# Side-chain swaps in a minibinder against Cmr5

The target was Cmr5 from Thermoproteaceae, a small subunit of type III-B CRISPR effector complexes. The site lay along a helical surface where leucines sit among charged residues, next to a short loop.

Target sequence: MTSWLERALACVEQIEKVCDRDARSAFRARARQIPSDIYYVGTAYALAVLAARSSERDIFGYRDVKEGISAICSSKLSKEDRGYALYGLCLVDALRALGVKADTLGDALREAERLGDLIDAELAEYVDWLKKLAEAKFERGE

Starting binder, 79 residues: EVIEVPVSEYPPGAKVRVIKLPDGRYRLEVEYRGVVWVYEAEDRDQIALYARLVLRYIVNNLSPSNVVTRSNRLRVRVQ

Predicted complex (target, then binder):
């Protein structure tokens, strides 16, 4: 059973390994933003925000998080859109690890809304680790 | 029929019930201190997931931190 720390490390260390400085800082910006979106609005809202600035394919199309991170960081997405895609991918990885049905955006949105506060509370530790690790390893952009 | 819920901690006083509906779906009901969570799903694994998430939520947010029952698995008989 993978801890939330180990899962967050797998995400962040792969980003550090295969993504450039701009993509890393864009991910850091999302790691500081999205926890608040989950807390104040909910996980479904956060997923919609992430998908709107990236795509369903980027966020849901990879079962192997490391493969998805590599694909996003070698893509032609803008710096900012890469940050949304990378964060979305890592967040969906956590949902799937919990056993939540998240094959598509629609599935994930329905489940996140159905679970409500339960899923928000469950993800809190993971997104906090993503924030802490991103702040520790990656620089502020510009 | 028994559904196993993988929880490491179980809040005393939480009542967990699973009912098999006439259409073959399952209904989960969890009650704690007058609050009831109700979920329905076709899949036993989804019911087990929902039960685990509700129980973890109760333990982490509603139950006194020093009053829990440790468990490897909770076994819930389907009615």
């Amino acid at each position: 059973m993978t801890s939330w720390l180990e899962r967050a490390l797998a995400c962040v260390e792969q980003i550090e390994k295969v993504c450039d400085r701009d993509a890393r800082s864009a991910f850091r910006a999302r790691a500081r933003q999205i926890p608040s979106d989950i807390y104040y609005v909910g996980t479904a809202y956060a997923l919609a925000v992430l998908a709107a600035r990236s795509s369903e394919r980027d966020i849901f199309g990879y079962r192997d998080v490391k493969e998805g991170i590599s694909a996003i960081c070698s893509s032609k997405l803008s710096k900012e859109d890469r940050g949304y895609a990378l964060y979305g991918l890592c967040l969906v990885d956590a949902l799937r690890a919990l056993g939540v049905k998240a094959d598509t955006l629609g599935d994930a949105l329905r489940e996140a809304e159905r679970l409500g506060d339960l899923i928000d509370a469950e993800l809190a530790e993971y997104v906090d680790w993503l924030k802490k690790l991103a702040e520790a390893k990656f620089e502020r952009g510009e | 029929e028994v559904i196993e819920v993988p929880v490491s901690e179980y809040p005393p006083g939480a009542k967990v019930r699973v009912i098999k509906l006439p259409d073959g779906r399952y209904r989960l009901e969890v009650e704690y201190r007058g609050v009831v969570w109700v979920y329905e799903a076709e899949d036993r694994d989804q019911i087990a997931l929902y039960a685990r998430l509700v129980l973890r939520y109760i333990v982490n947010n509603l139950s006194p931190s020093n009053v829990v029952t440790r468990s490897n698995r909770l076994r819930v008989r389907v009615q």

The binder met this surface with its fourth strand and first helix. From the strand, Tyr39 lay against target Arg114 and Leu118, and the Glu40 backbone hydrogen-bonded to that arginine. From the helix, Leu49 covered target Gly99 and Val100, while Tyr50, Leu53, Arg56 and Tyr57 followed the target from Glu111 to Glu122.

All structures and binding effects here were computed, not measured. Each variant was made from the running best, and every swap refers to a binder residue.

## 1. Tyr50→Lys + Arg52→Lys

Tyr50→Lys + Arg52→Lys ranked far lower than the starting design. Tyr50 had hydrogen-bonded to target Glu111 and rested against Arg114 and Leu115, whereas Arg52 only grazed target Leu98. The variant could not be placed reliably. Losing the ring was the likelier cause, though the swaps were not separated.

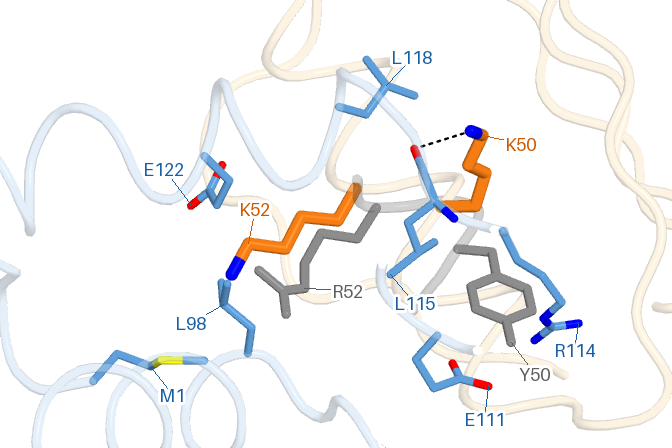
Tyr50→Lys + Arg52→Lys near target Leu98, Glu111, Arg114 and Leu115, with old side chains gray, new ones orange and target residues blue. Throughout, dashed lines are the polar contacts of just the one model drawn; the text follows the consensus of the predictions, so the two can differ.

## 2. Lys15→Arg + Tyr57→Lys

Predicted affinity was far lower with Lys15→Arg + Tyr57→Lys. Lys15, on the second strand, had no lasting target contact, but Tyr57 had covered target Leu118 and Ala121. No dependable binding mode emerged, perhaps because lysine covers that nonpolar patch poorly.

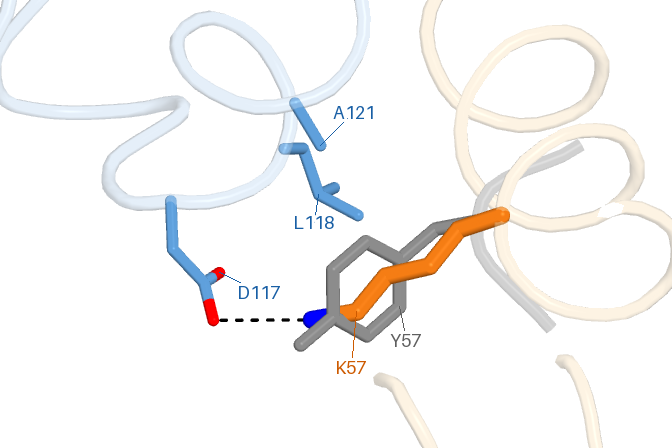
Tyr57→Lys beside target Asp117, Leu118 and Ala121.

## 3. Tyr50→Phe + Leu53→Ile

Tyr50→Phe + Leu53→Ile gave a much poorer predicted binder, with no trustworthy placement. Phenylalanine lacks the hydroxyl that had bonded to target Glu111. Isoleucine branches closer to the backbone than Leu53, which had fitted against target Leu115 and Glu122. Either conservative change could have been responsible.

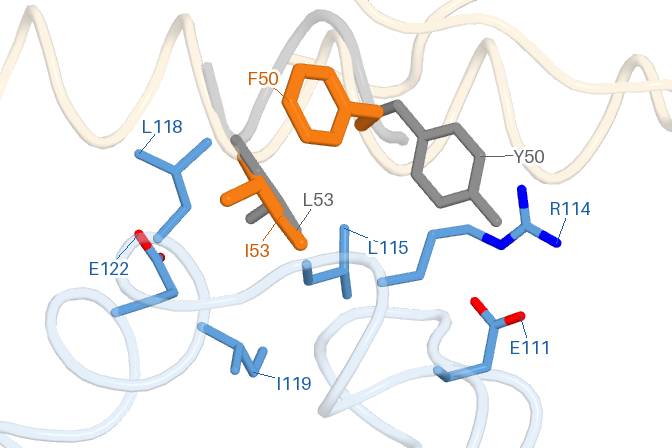
Tyr50→Phe + Leu53→Ile facing target Glu111, Arg114, Leu115 and Glu122.

## 4. Tyr39→Phe

Tyr39→Phe ranked higher and became the running best. The ring kept its contacts with target Arg114 and Leu118 and added Leu115, while binder Val54 came against target Leu118. Removing the hydroxyl probably let the ring settle among the leucines without burying a polar group.

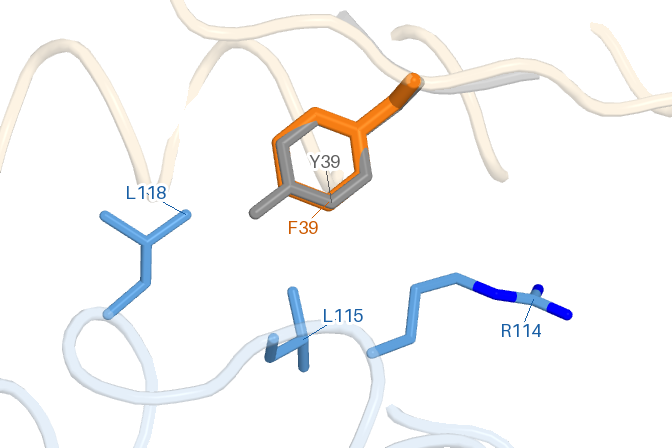
Tyr39→Phe with target Arg114, Leu115 and Leu118.

## 5. Arg52→Trp

Arg52→Trp left predicted affinity about the same and was not kept. Where arginine had only brushed target Leu98, the indole lay against both Leu98 and Glu122. The added contact brought no evident gain, suggesting a peripheral position.

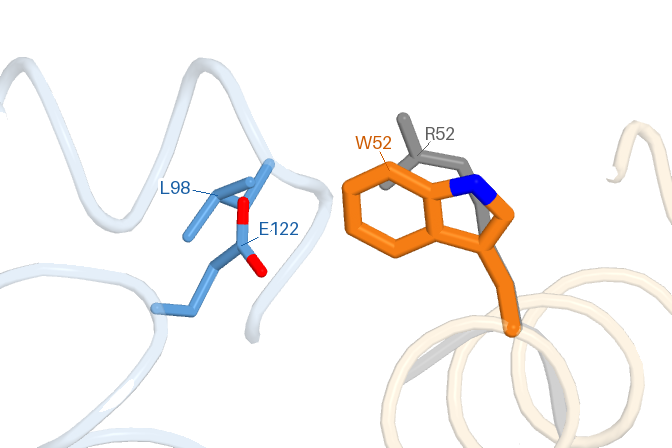
Arg52→Trp near target Leu98 and Glu122.

## 6. Val54→Leu + Arg56→Asn

Val54→Leu + Arg56→Asn was computed to be unfavorable. Leu54 touched target Leu118 as valine had, but the short, neutral Asn56 scarcely reached target Glu122, and the salt bridge was gone. Binder Phe39 also lost contact with target Leu115. The missing charge pair was a plausible cause, although extra bulk at 54 may have contributed.

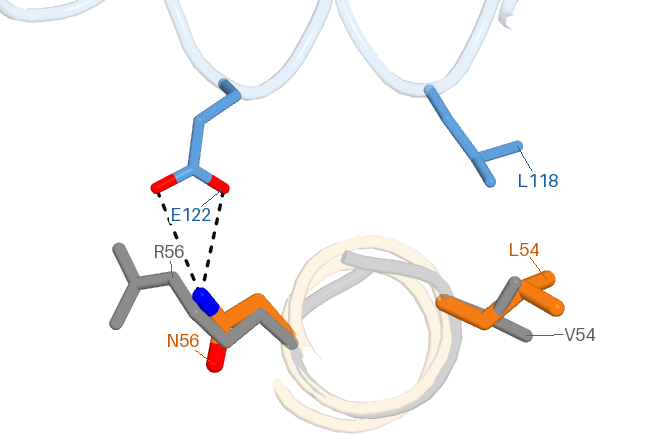
Val54→Leu + Arg56→Asn opposite target Leu118 and Glu122.

## 7. Tyr50→Glu

Tyr50→Glu ranked far below the running best. There, Tyr50 hydrogen-bonded to target Glu111 and Arg114 and leaned on Leu115. Glutamate removed the ring and would have brought negative charge near Glu111, which may explain why no convincing complex was predicted.

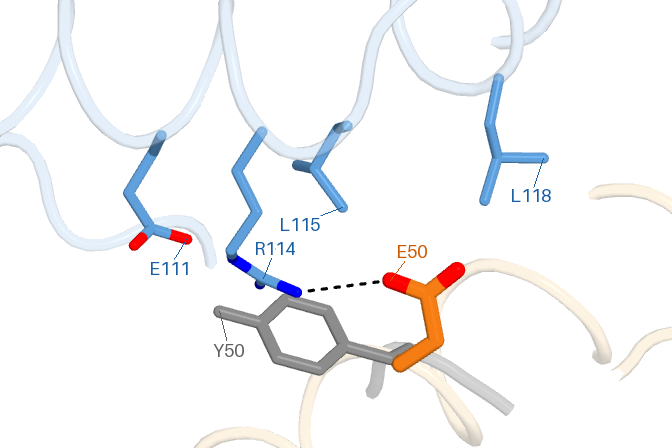
Tyr50→Glu among target Glu111, Arg114, Leu115 and Leu118.

## 8. Tyr57→Lys

On its own, Tyr57→Lys made a far poorer predicted binder. Tyrosine had spread across target Asp117, Leu118 and Ala121. Lysine retained Leu118 and formed a salt bridge with Asp117, but lost Ala121. The new charge pair apparently could not replace a broad aromatic face, and this swap may also have accounted for variant 2.

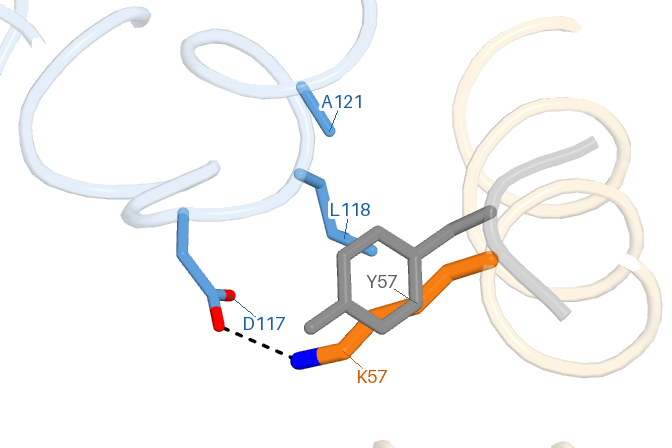
Tyr57→Lys with target Asp117, Leu118 and Ala121.

## 9. Gln46→Trp

Gln46→Trp was computed to be strongly unfavorable. Gln46, on the binder helix, had made only glancing contact with target Lys101 and Glu111. The variant's placement was uncertain, so its contacts offered no explanation, but an indole may have been too bulky for this polar edge.

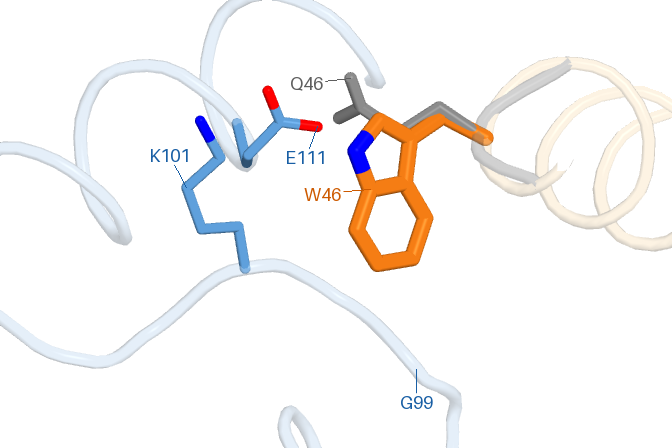
Gln46→Trp laid onto the earlier design's pose, near target Gly99, Lys101 and Glu111.

## 10. Phe39→Tyr + Tyr57→Asp

With Phe39→Tyr + Tyr57→Asp, predicted affinity was much lower and the binder had no well-defined position. The first swap undid the earlier gain beside target Leu115. The second removed the ring covering target Leu118 and Ala121 and would have put a carboxylate near Asp117. Since the starting design had accommodated Tyr39, the aspartate probably did more of the harm.

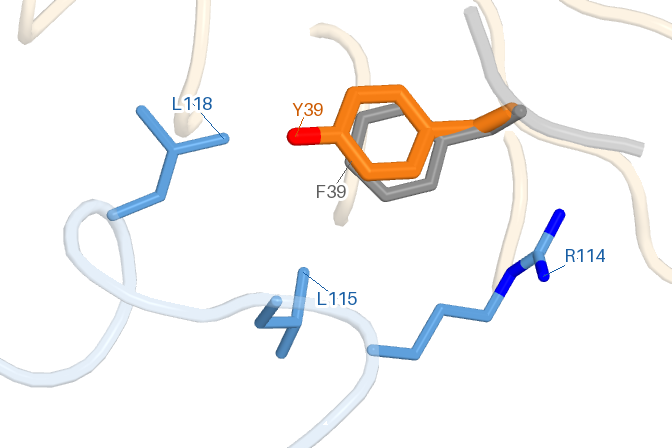
Phe39→Tyr beside target Arg114, Leu115 and Leu118.

## 11. Trp37→Met + Arg56→Lys

Trp37→Met + Arg56→Lys ranked far lower and yielded no reliable complex. Trp37, on the fourth strand, had rested on target Leu118, and Arg56 had paired with target Glu122. The swaps preserved hydrophobicity and charge, so the shape of the indole, the guanidinium group or both seemed to matter.

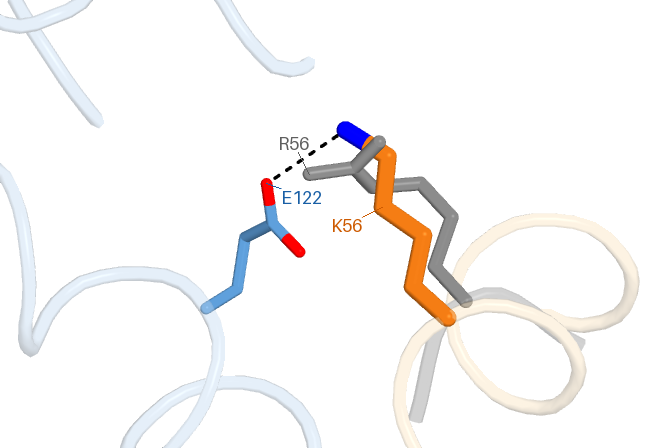
Arg56→Lys opposite target Glu122.

## 12. Tyr50→Ser

The Tyr50→Ser variant was a much poorer predicted binder. Serine still hydrogen-bonded to target Arg114 but gave up Glu111 and Leu115. The interface rearranged around it: binder Gln46 engaged target Arg114, Phe39 left that arginine, and Leu53 reached target Leu118. These adjustments apparently could not make up for tyrosine's reach and ring.

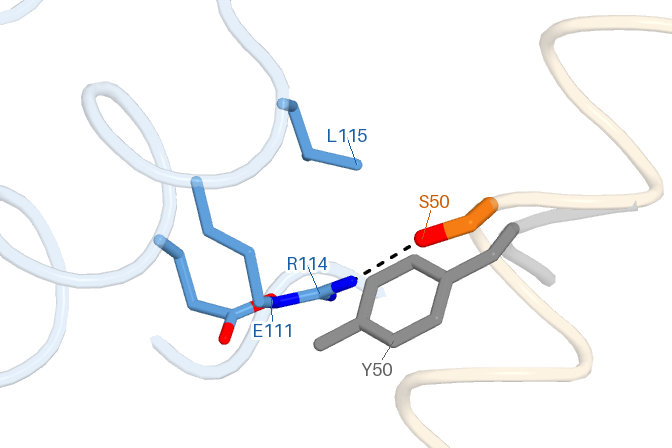
Tyr50→Ser with target Glu111, Arg114 and Leu115.

## 13. Leu49→Thr

Leu49→Thr was computed to be favorable and was carried forward with Phe39. Leucine had touched target Gly99 and Val100, while threonine touched only Gly99, and binder Val54 eased away from target Leu118. These contacts did not explain the gain. A smaller, partly polar side chain may have suited the backbone of the target loop.

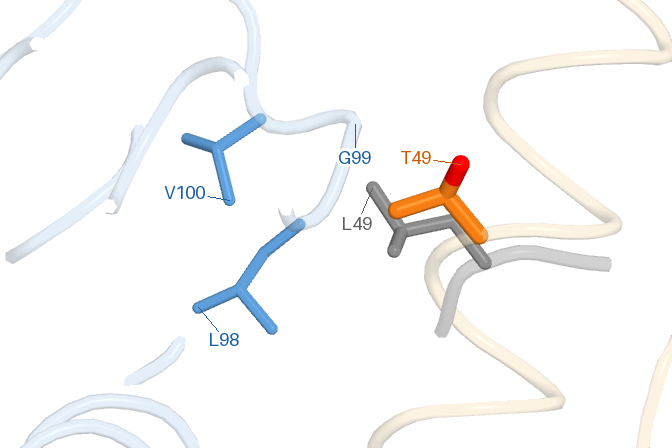
Leu49→Thr beside target Leu98, Gly99 and Val100.

## 14. Arg52→Glu + Leu53→Val

Arg52→Glu + Leu53→Val sharply lowered predicted affinity. In the running best, Arg52 now hydrogen-bonded to the backbone of target Leu98, a residue that glutamate merely skimmed. Val53 kept target Leu115 but traded Glu122 for Leu118, and binder Tyr57 lost target Asp117. As in variant 3, a β-branched residue at 53 may have fitted poorly, but neither variant isolated that change.

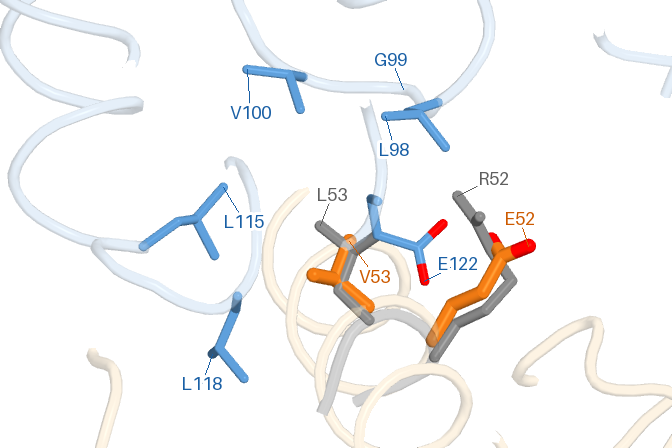
Arg52→Glu + Leu53→Val near target Leu98, Leu115, Leu118 and Glu122.

## 15. Arg52→Tyr + Val54→Ala

Arg52→Tyr + Val54→Ala gave a better predicted binder, and both swaps joined the running best. Tyr52 gave up the backbone hydrogen bond and only brushed target Met1 and Leu98. Ala54, like the valine before it, hardly met target Leu118, while binder Thr49 gained contact with target Val100. Alanine's preference for helices may have helped, but neither swap could be credited alone.

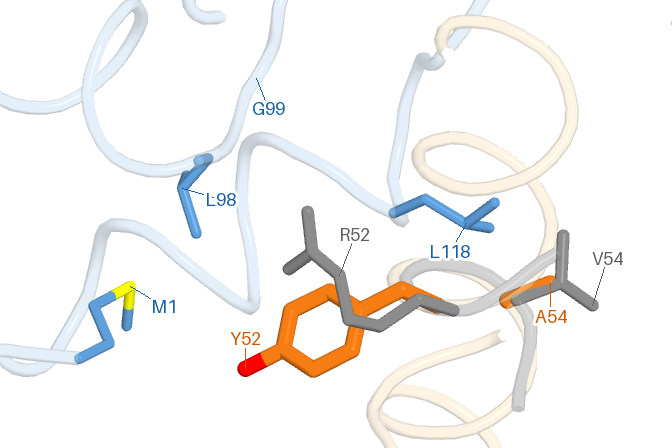
Arg52→Tyr + Val54→Ala with target Met1, Leu98, Gly99 and Leu118.

## 16. Ser71→Gly

Ser71→Gly ranked about level with the running best and was not adopted. Neither residue at this loop position made a sustained contact with the target, consistent with the neutral result.

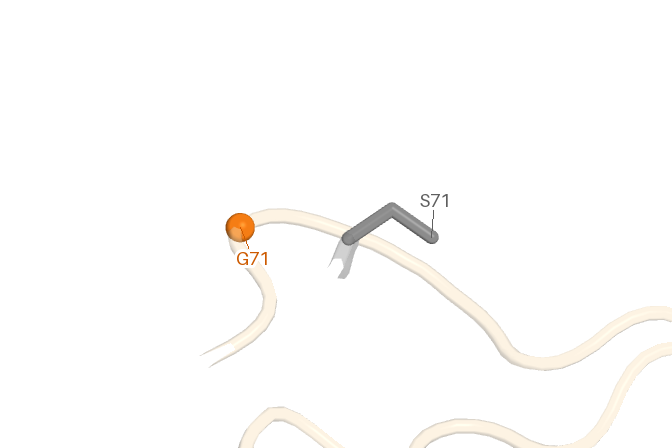
Ser71→Gly with the old binder laid onto the new pose and no target residue close enough to draw.

## 17. Val7→Ile + Ser65→Pro

Val7→Ile + Ser65→Pro was computed to be roughly neutral, so the running best stood. Both positions lay in binder loops, and neither engaged the target consistently before or after the swaps.

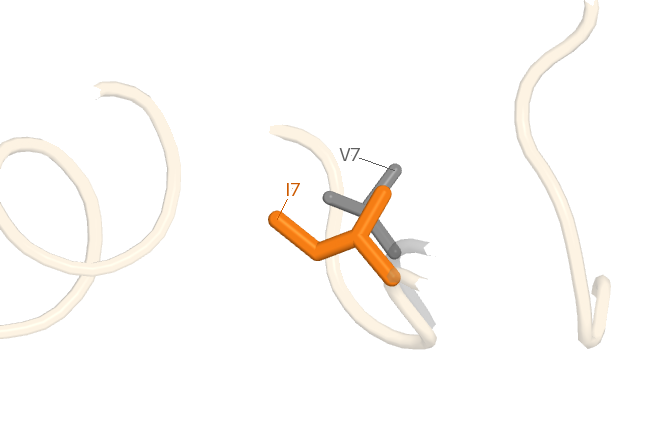
Val7→Ile, with no target residue near enough to show.

## 18. Arg56→Tyr

Predicted affinity was far lower after Arg56→Tyr. Arginine had formed the salt bridge to target Glu122, which a neutral ring cannot do, and the variant had no reliable binding mode. Together with the asparagine and lysine variants, this suggested that both the charge and the geometry of arginine suited the position.

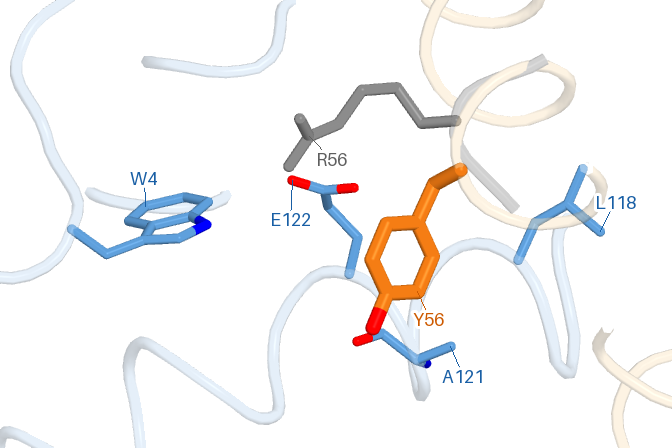
Arg56→Tyr laid onto the earlier design's pose, near target Trp4, Leu118, Ala121 and Glu122.

## 19. Asn60→Lys

Asn60→Lys ranked about the same and was not retained. Asn60, on the binder helix, had no persistent target contact, whereas lysine formed a salt bridge with target Glu122. That carboxylate already had binder Arg56 as a partner, which may be why another added little.

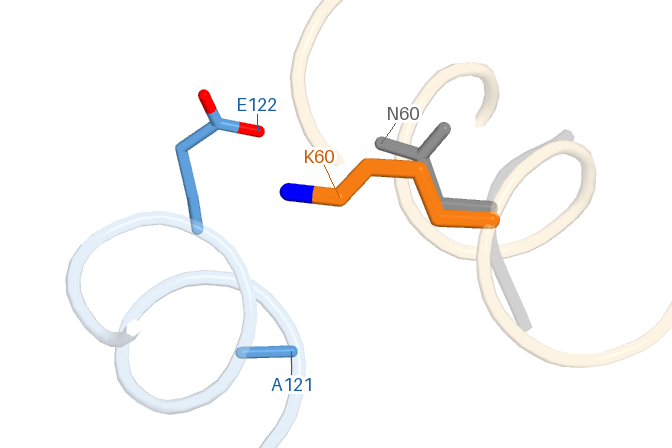
Asn60→Lys beside target Ala121 and Glu122.

## The final design and what the target favors

The best design was variant 15, which carried Tyr39→Phe + Leu49→Thr + Arg52→Tyr + Val54→Ala. It ranked far higher than the start, and its interface was predicted with confidence.

Final sequence: EVIEVPVSEYPPGAKVRVIKLPDGRYRLEVEYRGVVWVFEAEDRDQIATYAYLALRYIVNNLSPSNVVTRSNRLRVRVQ

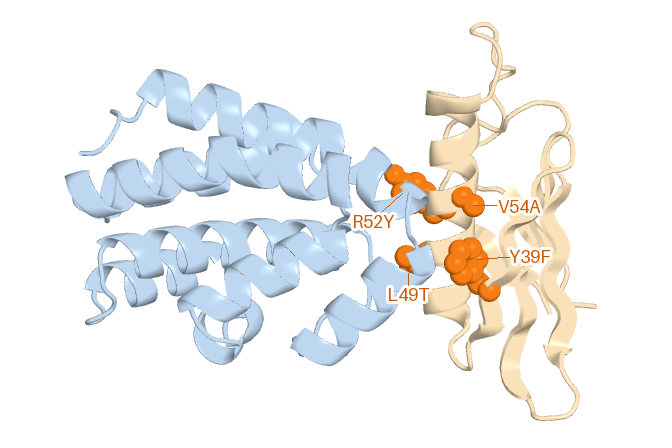
The final complex, with the target pale blue, the binder pale orange and side chains that differ from the start as orange spheres.

The predictions favored a nonpolar cover over target Leu115 and Leu118, supplied by binder Trp37, Phe39, Leu53 and Tyr57. Position 39 did better without a hydroxyl, and position 57 fared badly when a charge replaced its ring. The case for Trp37 and Leu53 was less direct, since they were changed only in paired swaps.

Polar anchors flanked this core. Binder Tyr50 combined a ring against target Leu115 with hydrogen bonds to Glu111 and Arg114, and binder Arg56 paired with target Glu122. Every variant that replaced either ranked lower. Beside the target loop, threonine was preferred to leucine at binder position 49, and in the final model it hydrogen-bonded to the backbone of target Gly99. Position 52 tolerated aromatic residues, and alanine at 54 was favorable in combination with Tyr52.

The predictions argued against small or charged residues at binder position 50, charges at 57, tryptophan at 46, replacing Arg56 and, less certainly, β-branching at 53. Extra contacts at the rim and swaps in loops that did not engage the target brought no predicted gain.